Client: A tryptophan near the C-terminus of my target sits in a site otherwise rich in acidic side chains. The target is barstar, the barnase inhibitor, from Actinomycetes, and the binder is a 93-residue minibinder.

Target sequence: MSNIVKFFVAAPSDATDALTHGPGASLRSIVFGNFDAEEALLNWEAHLTGSTFDELLDRDIPEVFAEEEDGATVFLLSDGLLAELAGSPSSRIGETANWWAAKTAEDGFPIDAFVALRILEDLVRLIREERPSGESVYCWTA

Starting binder: GWAGLSPREKAERRMERERREALSPNSAEILAEKVMKYSKGPNRLDEIAEYLWEAQYDASPGQFRAQLRAVLSYLSPDEAREVLRLYEEYARA

This is the structural model for those sequences.
Amino acid sequence: MSNIVKFFVAAPSDATDALTHGPGASLRSIVFGNFDAEEALLNWEAHLTGSTFDELLDRDIPEVFAEEEDGATVFLLSDGLLAELAGSPSSRIGETANWWAAKTAEDGFPIDAFVALRILEDLVRLIREERPSGESVYCWTA
Amino acid sequence: GWAGLSPREKAERRMERERREALSPNSAEILAEKVMKYSKGPNRLDEIAEYLWEAQYDASPGQFRAQLRAVLSYLSPDEAREVLRLYEEYARA
């Protein structure tokens, strides 16, 4: 894979401003790369909620908050995904990480299972942290 | 064109582009160009080092070496030395 992925917490104006250079240095964020973030958000939510990937796509999940054609995109993480990640015990997060690693291997772009776990654990930690009213969790990727 | 696509069609096009870039023989250069485009401001060299640290997890040793060479090729010798120093600090953390 050949991309950059950042999850971050922001008010909407800061999320809009993140499009061109990623989330600003003052924003709480976590950095990853080398996986398709949009596909991952869809796969995680489908797995955790029992929805299908296609159902989520038809509902325009994840919401595209800002985008450039052939450039960066800022996604808003759905309430459904946030609720599932924040509410899942460590065993469920571990199971989801193993499932995701297996899924990516089947798709030809394998992610090491330990890396998958680290990504999900860090994201869960970000989601569980108290947020000011009016802030949401976003994903910037390029 | 892009303007005429539904949200689902745009999502499918974005995911197909990611697949195409990942499979490109130039994937290391594609990453390096993104790193240079999006690593700006006072912490530029630290941000570059962080991306290199994160890239090693999903890359084969050969792929990582190609990515490292591509990123460093955009930097002066002094900058390259500093990025490598910062990368080593991430590895120890």
């Amino acid at each position: 894979m050949s991309n950059i992925v950042k999850f971050f917490v922001a008010a909407p104006s800061d999320a809009t401003d993140a499009l061109t250079h990623g989330p600003g240095a003052s924003l709480r964020s976590i950095v990853f790369g080398n996986f398709d973030a949009e596909e991952a958000l869809l796969n995680w939510e489908a797995h955790l909620t029992g929805s299908t990937f296609d159902e989520l796509l038809d509902r325009d999940i994840p919401e595209v908050f800002a985008e450039e054609e052939d450039g960066a995109t800022v996604f808003l993480l759905s309430d459904g995904l946030l609720a599932e990640l924040a509410g899942s015990p460590s065993s469920r997060i571990g199971e989801t990480a193993n499932w995701w690693a297996a899924k990516t291997a089947e798709d030809g772009f394998p992610i090491d299972a330990f890396v998958a776990l680290r990504i999900l654990e860090d994201l869960v930690r970000l989601i569980r942290e108290e947020r000011p009213s009016g802030e949401s969790v976003y994903c910037w990727t390029a | 064109g892009w303007a005429g696509l539904s949200p689902r069609e745009k999502a499918e096009r974005r995911m197909e582009r990611e697949r195409r870039e990942a499979l490109s023989p130039n994937s290391a250069e594609i990453l390096a160009e993104k790193v240079m485009k999006y690593s700006k401001g006072p912490n530029r060299l630290d941000e570059i080092a962080e991306y290199l640290w994160e890239a090693q997890y999903d890359a084969s040793p050969g792929q990582f070496r190609a990515q490292l060479r591509a990123v460093l090729s955009y930097l002066s010798p002094d900058e390259a030395r500093e990025v490598l120093r910062l990368y080593e600090e991430y590895a120890r953390a």

Consultant: That is the target's W140, which meets helix 2 of the binder; helices 1 and 3 also line the interface. All the structures and binding effects I describe are computed predictions, and none is a laboratory measurement.

Client: Each step changes the best design so far, beginning with R14H+E21Y in helix 1. R14 forms salt bridges with target E38 and E67 and rests on T73, while E21 grazes target S2. What happens?

Consultant: The variant is predicted to bind far worse, and it cannot be placed on the target reliably. A short, mostly neutral histidine probably cannot bridge two carboxylates, though the tyrosine may share the blame. The starting design stays.

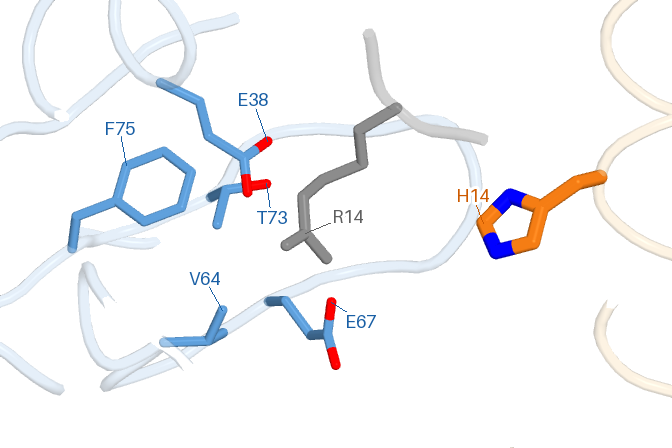
R14H, laid onto the earlier design's pose, with the old side chain gray, the new one orange and target E38, V64, E67, T73 and F75 blue. Dashes in these pictures mark polar contacts in a single prediction; the text follows the consensus of the predictions, so the two can differ.

Client: What about L31F in helix 2? The leucine lies against target S2 and N3.

Consultant: Predicted binding is improved, and L31F is carried forward. F31 touches only S2, but elsewhere binder D58 gains a hydrogen bond to the backbone of target G33, and binder Q67 one to target N34. The larger ring may help indirectly, by adjusting how the helices sit.

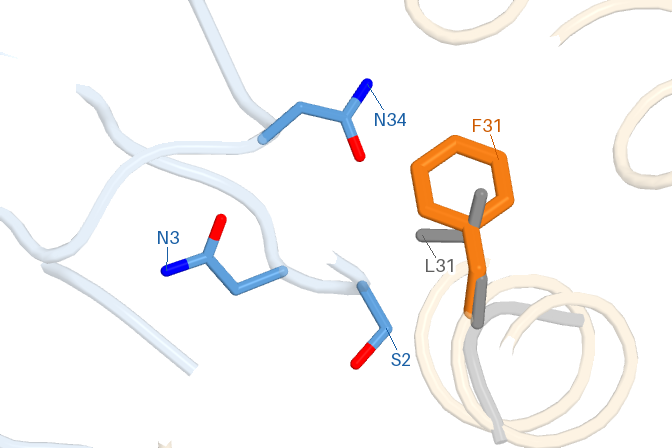
L31F with target S2, N3 and N34.

Client: In helix 1, R17 makes a salt bridge with target D70 and hydrogen bonds to the backbone of D70 and G71. How does R17L fare?

Consultant: Predicted binding is greatly reduced, with no dependable bound arrangement, so arginine stays. Leucine has neither charge nor side-chain hydrogen-bond donors, which likely leaves this acidic turn without a partner.

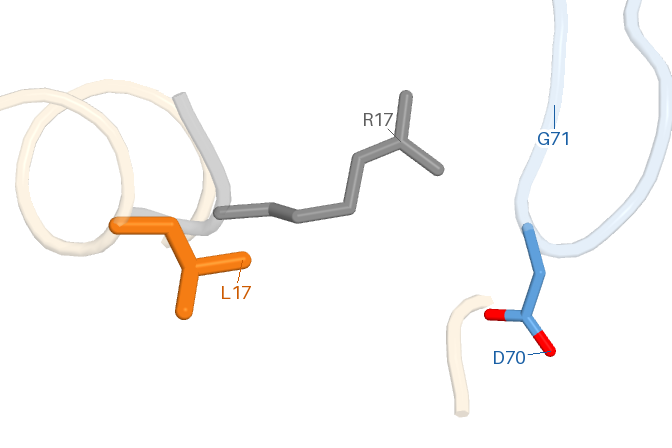
R17L with target D70 and G71.

Client: Y38 in helix 2 nestles against target T20, H21, W140 and A142. What does Y38R do?

Consultant: It is predicted to bind much worse and is dropped. The arginine still touches T20 and W140, hydrogen-bonds to the T20 backbone and forms a salt bridge with target E68, but loses H21 and A142. The new polar links apparently cannot replace the fit of a ring.

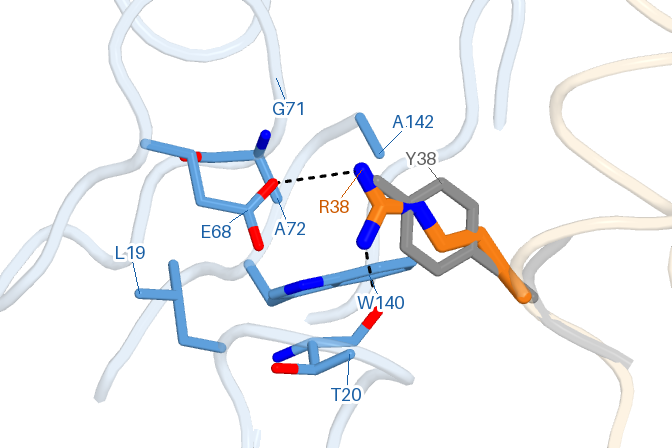
Y38R among target residues including T20, E68, W140 and A142.

Client: And W53F in helix 3, where the tryptophan has no lasting contact with the target?

Consultant: Predicted binding is essentially unchanged, and W53 stays. Phenylalanine makes no stable contact either, so ring size here seems to matter little to the interface.

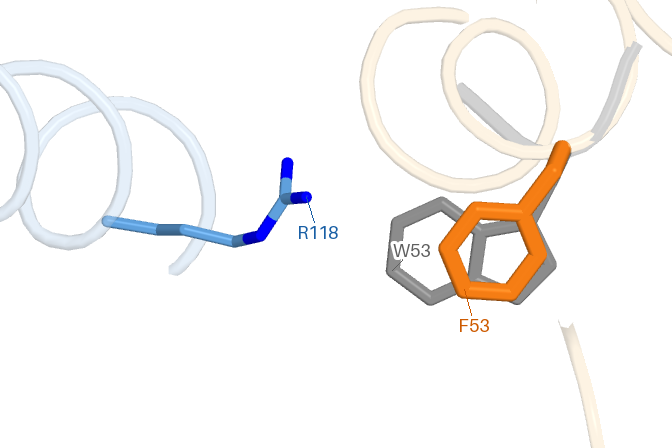
W53F with target R118.

Client: I30, in helix 2, leans on target S2. How about I30F?

Consultant: That variant is predicted to bind worse, so isoleucine remains. The ring only brushes S2, while binder M15 loses target L57 and binder K40 loses target H21. The extra bulk may nudge the binder out of position.

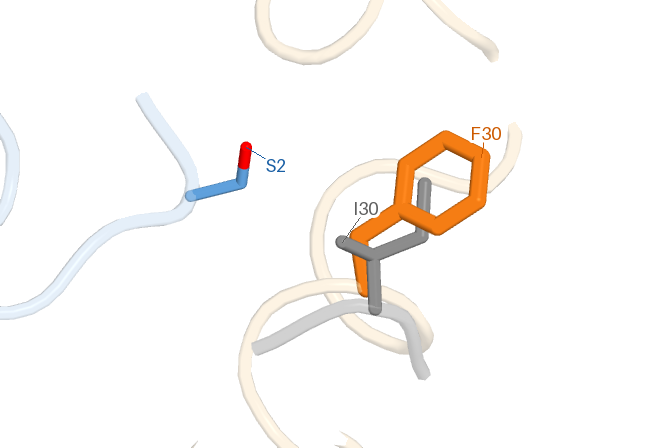
I30F beside target S2.

Client: Suppose the change is Y38K, again replacing the ring that meets target T20, H21, W140 and A142.

Consultant: Predicted binding is sharply reduced, and tyrosine is retained. Lysine touches W140 and hydrogen-bonds to the T20 backbone, but binder W2, R17 and K40 each lose a contact. Both flexible cations fare badly, which suggests that this patch prefers a broad aromatic surface.

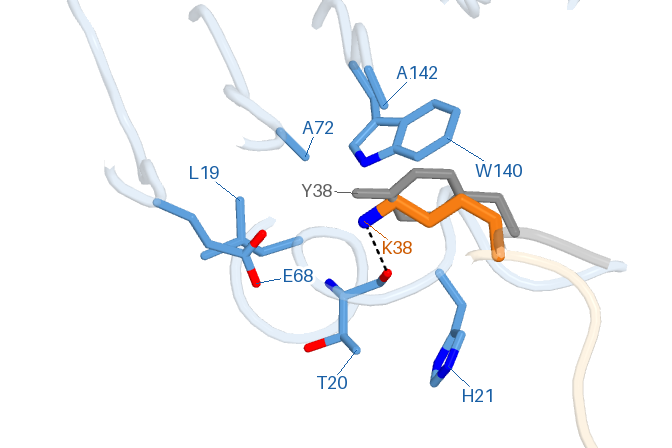
Y38K among target residues including T20, H21, W140 and A142.

Client: Next is E50Y+E54L in helix 3. Both glutamates touch target V31, and E54 has a salt bridge with target R118.

Consultant: The pair is predicted to bind worse and is set aside. Both new residues touch V31, and L54 adds target F32, but the salt bridge goes, as do the hydrogen bonds from binder D58 and Q67 to target G33 and N34. Bulky side chains might hold the helix off this strand, though the two effects cannot be separated.

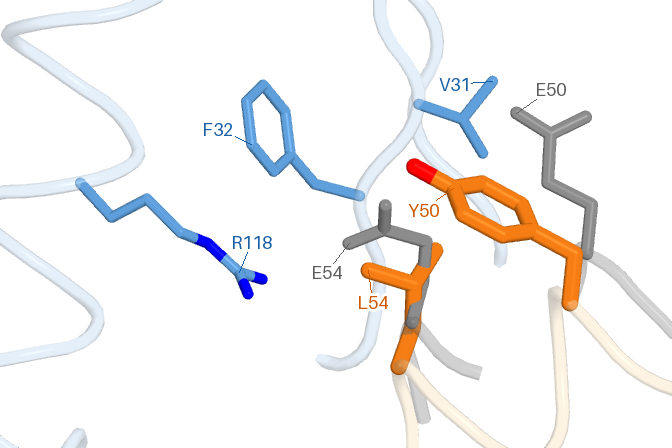
E50Y+E54L with target V31, F32 and R118.

Client: What of P77E? This proline in helix 5 makes no regular contact with the target.

Consultant: It leaves predicted binding about the same, so P77 stays. The glutamate does not engage the target either, presumably because it lies outside the interface.

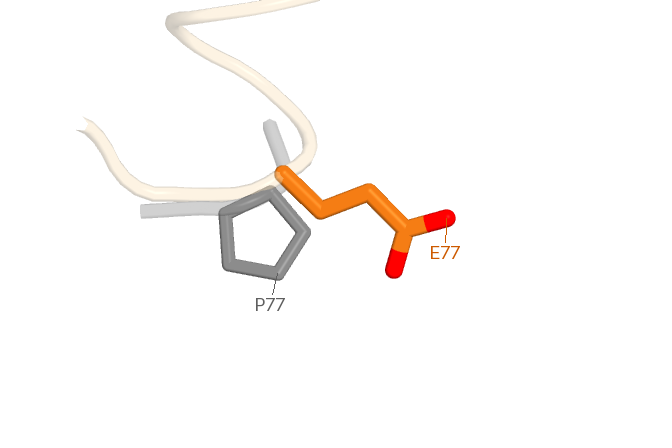
P77E, with no target residue near enough to draw.

Client: A11 in helix 1 just reaches target E38 and L57. What comes of A11K?

Consultant: Predicted binding is reduced, and alanine is kept. Lysine lies against target E38, L42, F53 and L57 without forming a salt bridge, and binder M15 loses L57. It probably crowds the methionine and brings a charge into a largely hydrophobic patch.

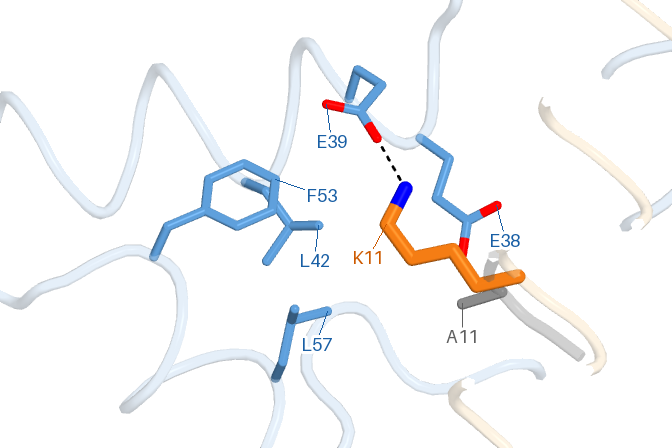
A11K with target E38, E39, L42, F53 and L57.

Client: How does E54G turn out? This is the helix 3 glutamate that touches target V31 and pairs with R118.

Consultant: It is predicted to bind better and joins L31F in the best design so far. G54 makes a backbone-to-backbone hydrogen bond with target G33. Binder R14, F31 and K34 gain contacts with target F75, N3 and A142 respectively, although binder Y51 loses target K6 and V31. Removing the side chain plausibly lets the backbones approach, which leucine would not allow.

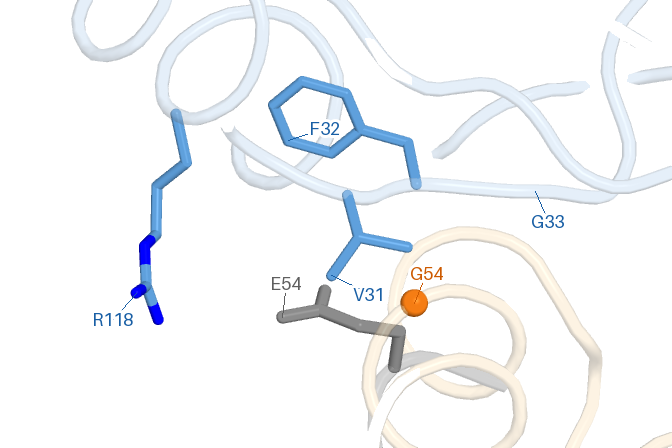
E54G with target V31, F32, G33 and R118.

Client: V35 in helix 2 only skims target I4. Does V35A matter?

Consultant: Predicted binding holds level, and valine stays. Alanine skims I4 too, and binder F31 now reaches that residue, perhaps making up for the lost bulk.

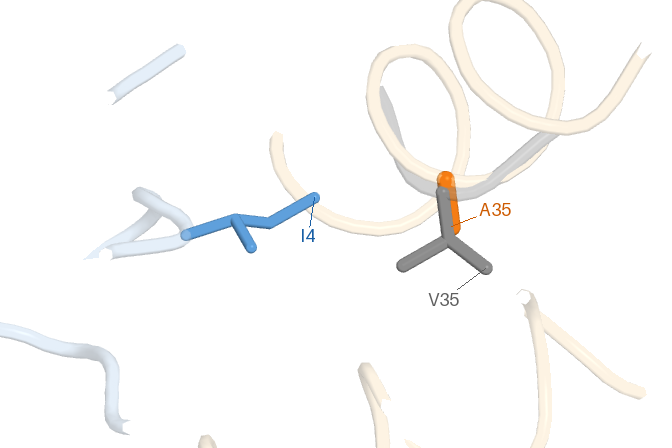
V35A beside target I4.

Client: Then Y57K+D58V in helix 3? Y57 rests on target F32 and hydrogen-bonds to R118, while D58 touches target N34 and I111.

Consultant: This step improves predicted binding, and both changes are carried forward. K57 keeps the F32 contact and hydrogen-bonds to the backbone of target V31. V58 settles among target F32, G33, N34, F35 and V115. Valine likely suits that partly hydrophobic surface better than a carboxylate does, but neither change can be credited alone.

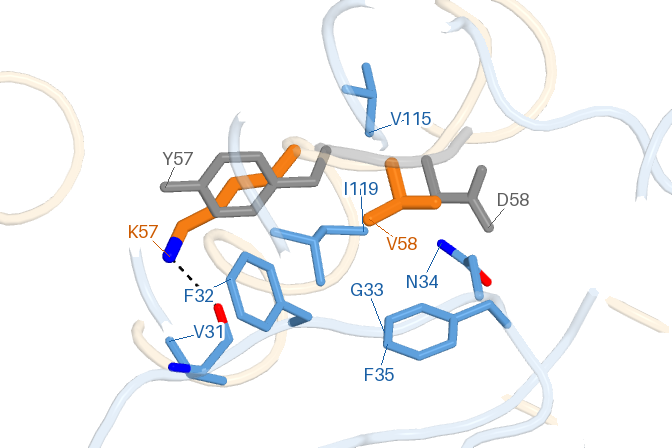
Y57K+D58V among target residues including V31, F32, N34, F35 and V115.

Client: In helix 4, Q63 hydrogen-bonds to the backbone of target M1. What follows from Q63E?

Consultant: There is no real shift in predicted binding, so glutamine remains. Glutamate also bonds to that backbone, suggesting that either side chain can serve.

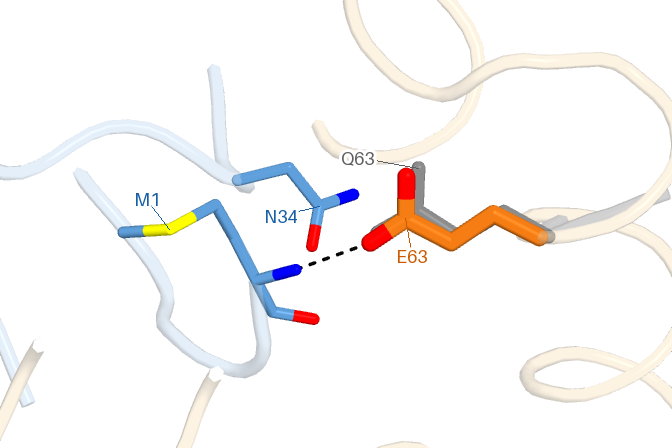
Q63E with target M1 and N34.

Client: E50 in helix 3 now has a salt bridge with target K6, besides touching V31. And E50D?

Consultant: The variant is predicted to bind about as well and is not adopted. Aspartate preserves both interactions, and binder Y51 gains contact with K6. The shorter acid seems to reach far enough.

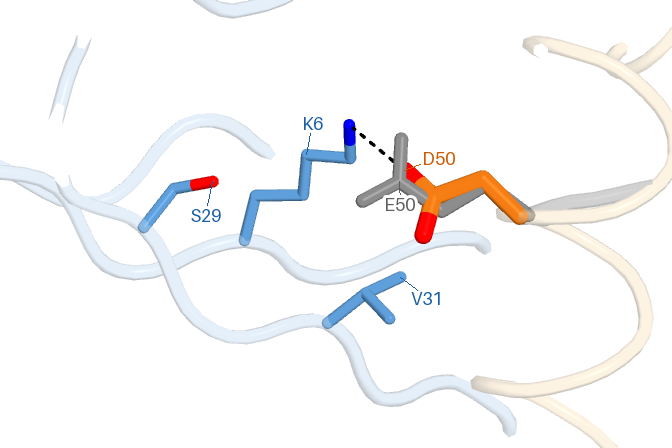
E50D with target K6, S29 and V31.

Client: Consider E21D+A59Q. E21 in helix 1 grazes target S2, and A59, in the loop after helix 3, grazes target N34.

Consultant: Predicted binding is practically unchanged, and neither is kept. The new residues touch the same partners just as lightly. Binder K34 loses its hydrogen bond to target A142 and binder V58 its contact with target F35, apparently at little cost.

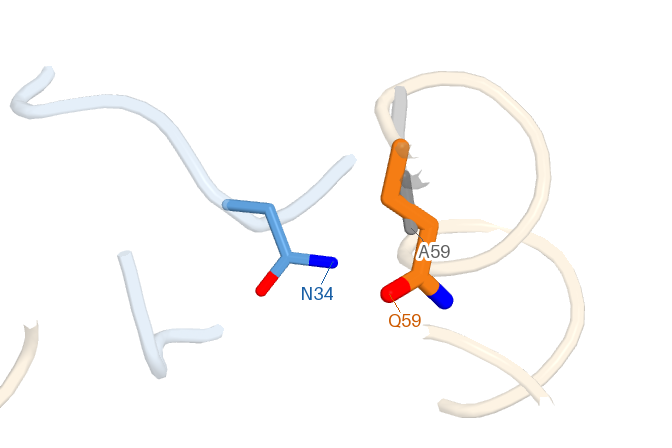
A59Q beside target N34.

Client: E18 in helix 1 hydrogen-bonds to target N3 and lies against N3 and D36. What does E18T give?

Consultant: Much the same predicted binding, so E18 stays. Threonine keeps only D36, while binder Y51 picks up target K6. The bond to N3 appears dispensable.

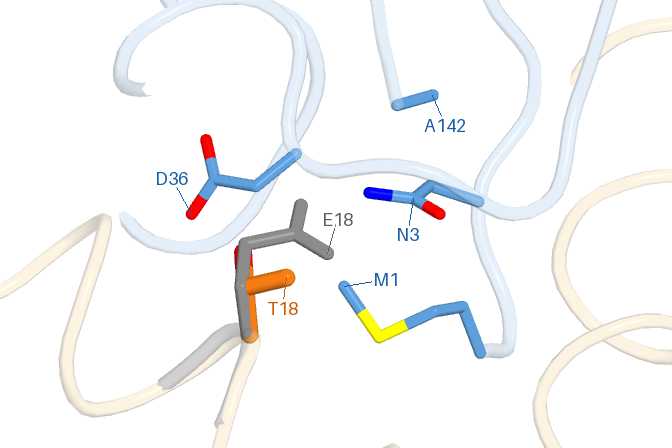
E18T with target M1, N3, D36 and A142.

Client: Which design comes out best overall?

Consultant: The one carrying L31F+E54G+Y57K+D58V. It is predicted to bind far better than the start, with a confidently modelled interface.

Its sequence: GWAGLSPREKAERRMERERREALSPNSAEIFAEKVMKYSKGPNRLDEIAEYLWGAQKVASPGQFRAQLRAVLSYLSPDEAREVLRLYEEYARA

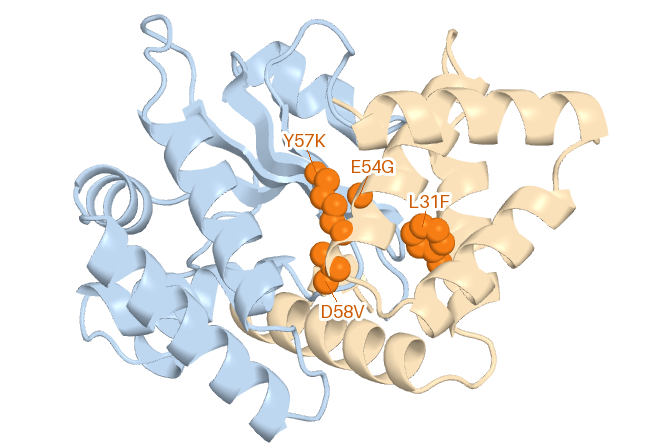
The whole final complex, with the target pale blue, the binder pale orange and the side chains that differ from the start as orange spheres.

Client: So what does this target want from a binder?

Consultant: Along helix 1, the predictions favor long cationic side chains facing the target's acids: binder R8 with D54 and D58, K10 with E67, R14 with E38 and E67, and R17 with D70. The evidence is most direct for R17; R8 and K10 rest on modelled contacts alone. Binder M15 covers target L42, F53 and L57, and a small residue at 11 seems to leave it room.

In helix 2, they favor aromatic Y38 against target W140, F31 beside the target's N-terminus, and isoleucine over phenylalanine at 30. In helix 3, they favor glycine at 54 against the backbone of target G33, and K57 together with V58 over the surface around target F32. Either acid at binder position 50 can pair with target K6.

The changes to avoid, by these predictions, are removing the arginines at 14 and 17, putting a cation at 38 or 11, and adding bulk at 30 or at 50 and 54 together. Extra contacts alone, as A11K shows, need not mean better predicted binding.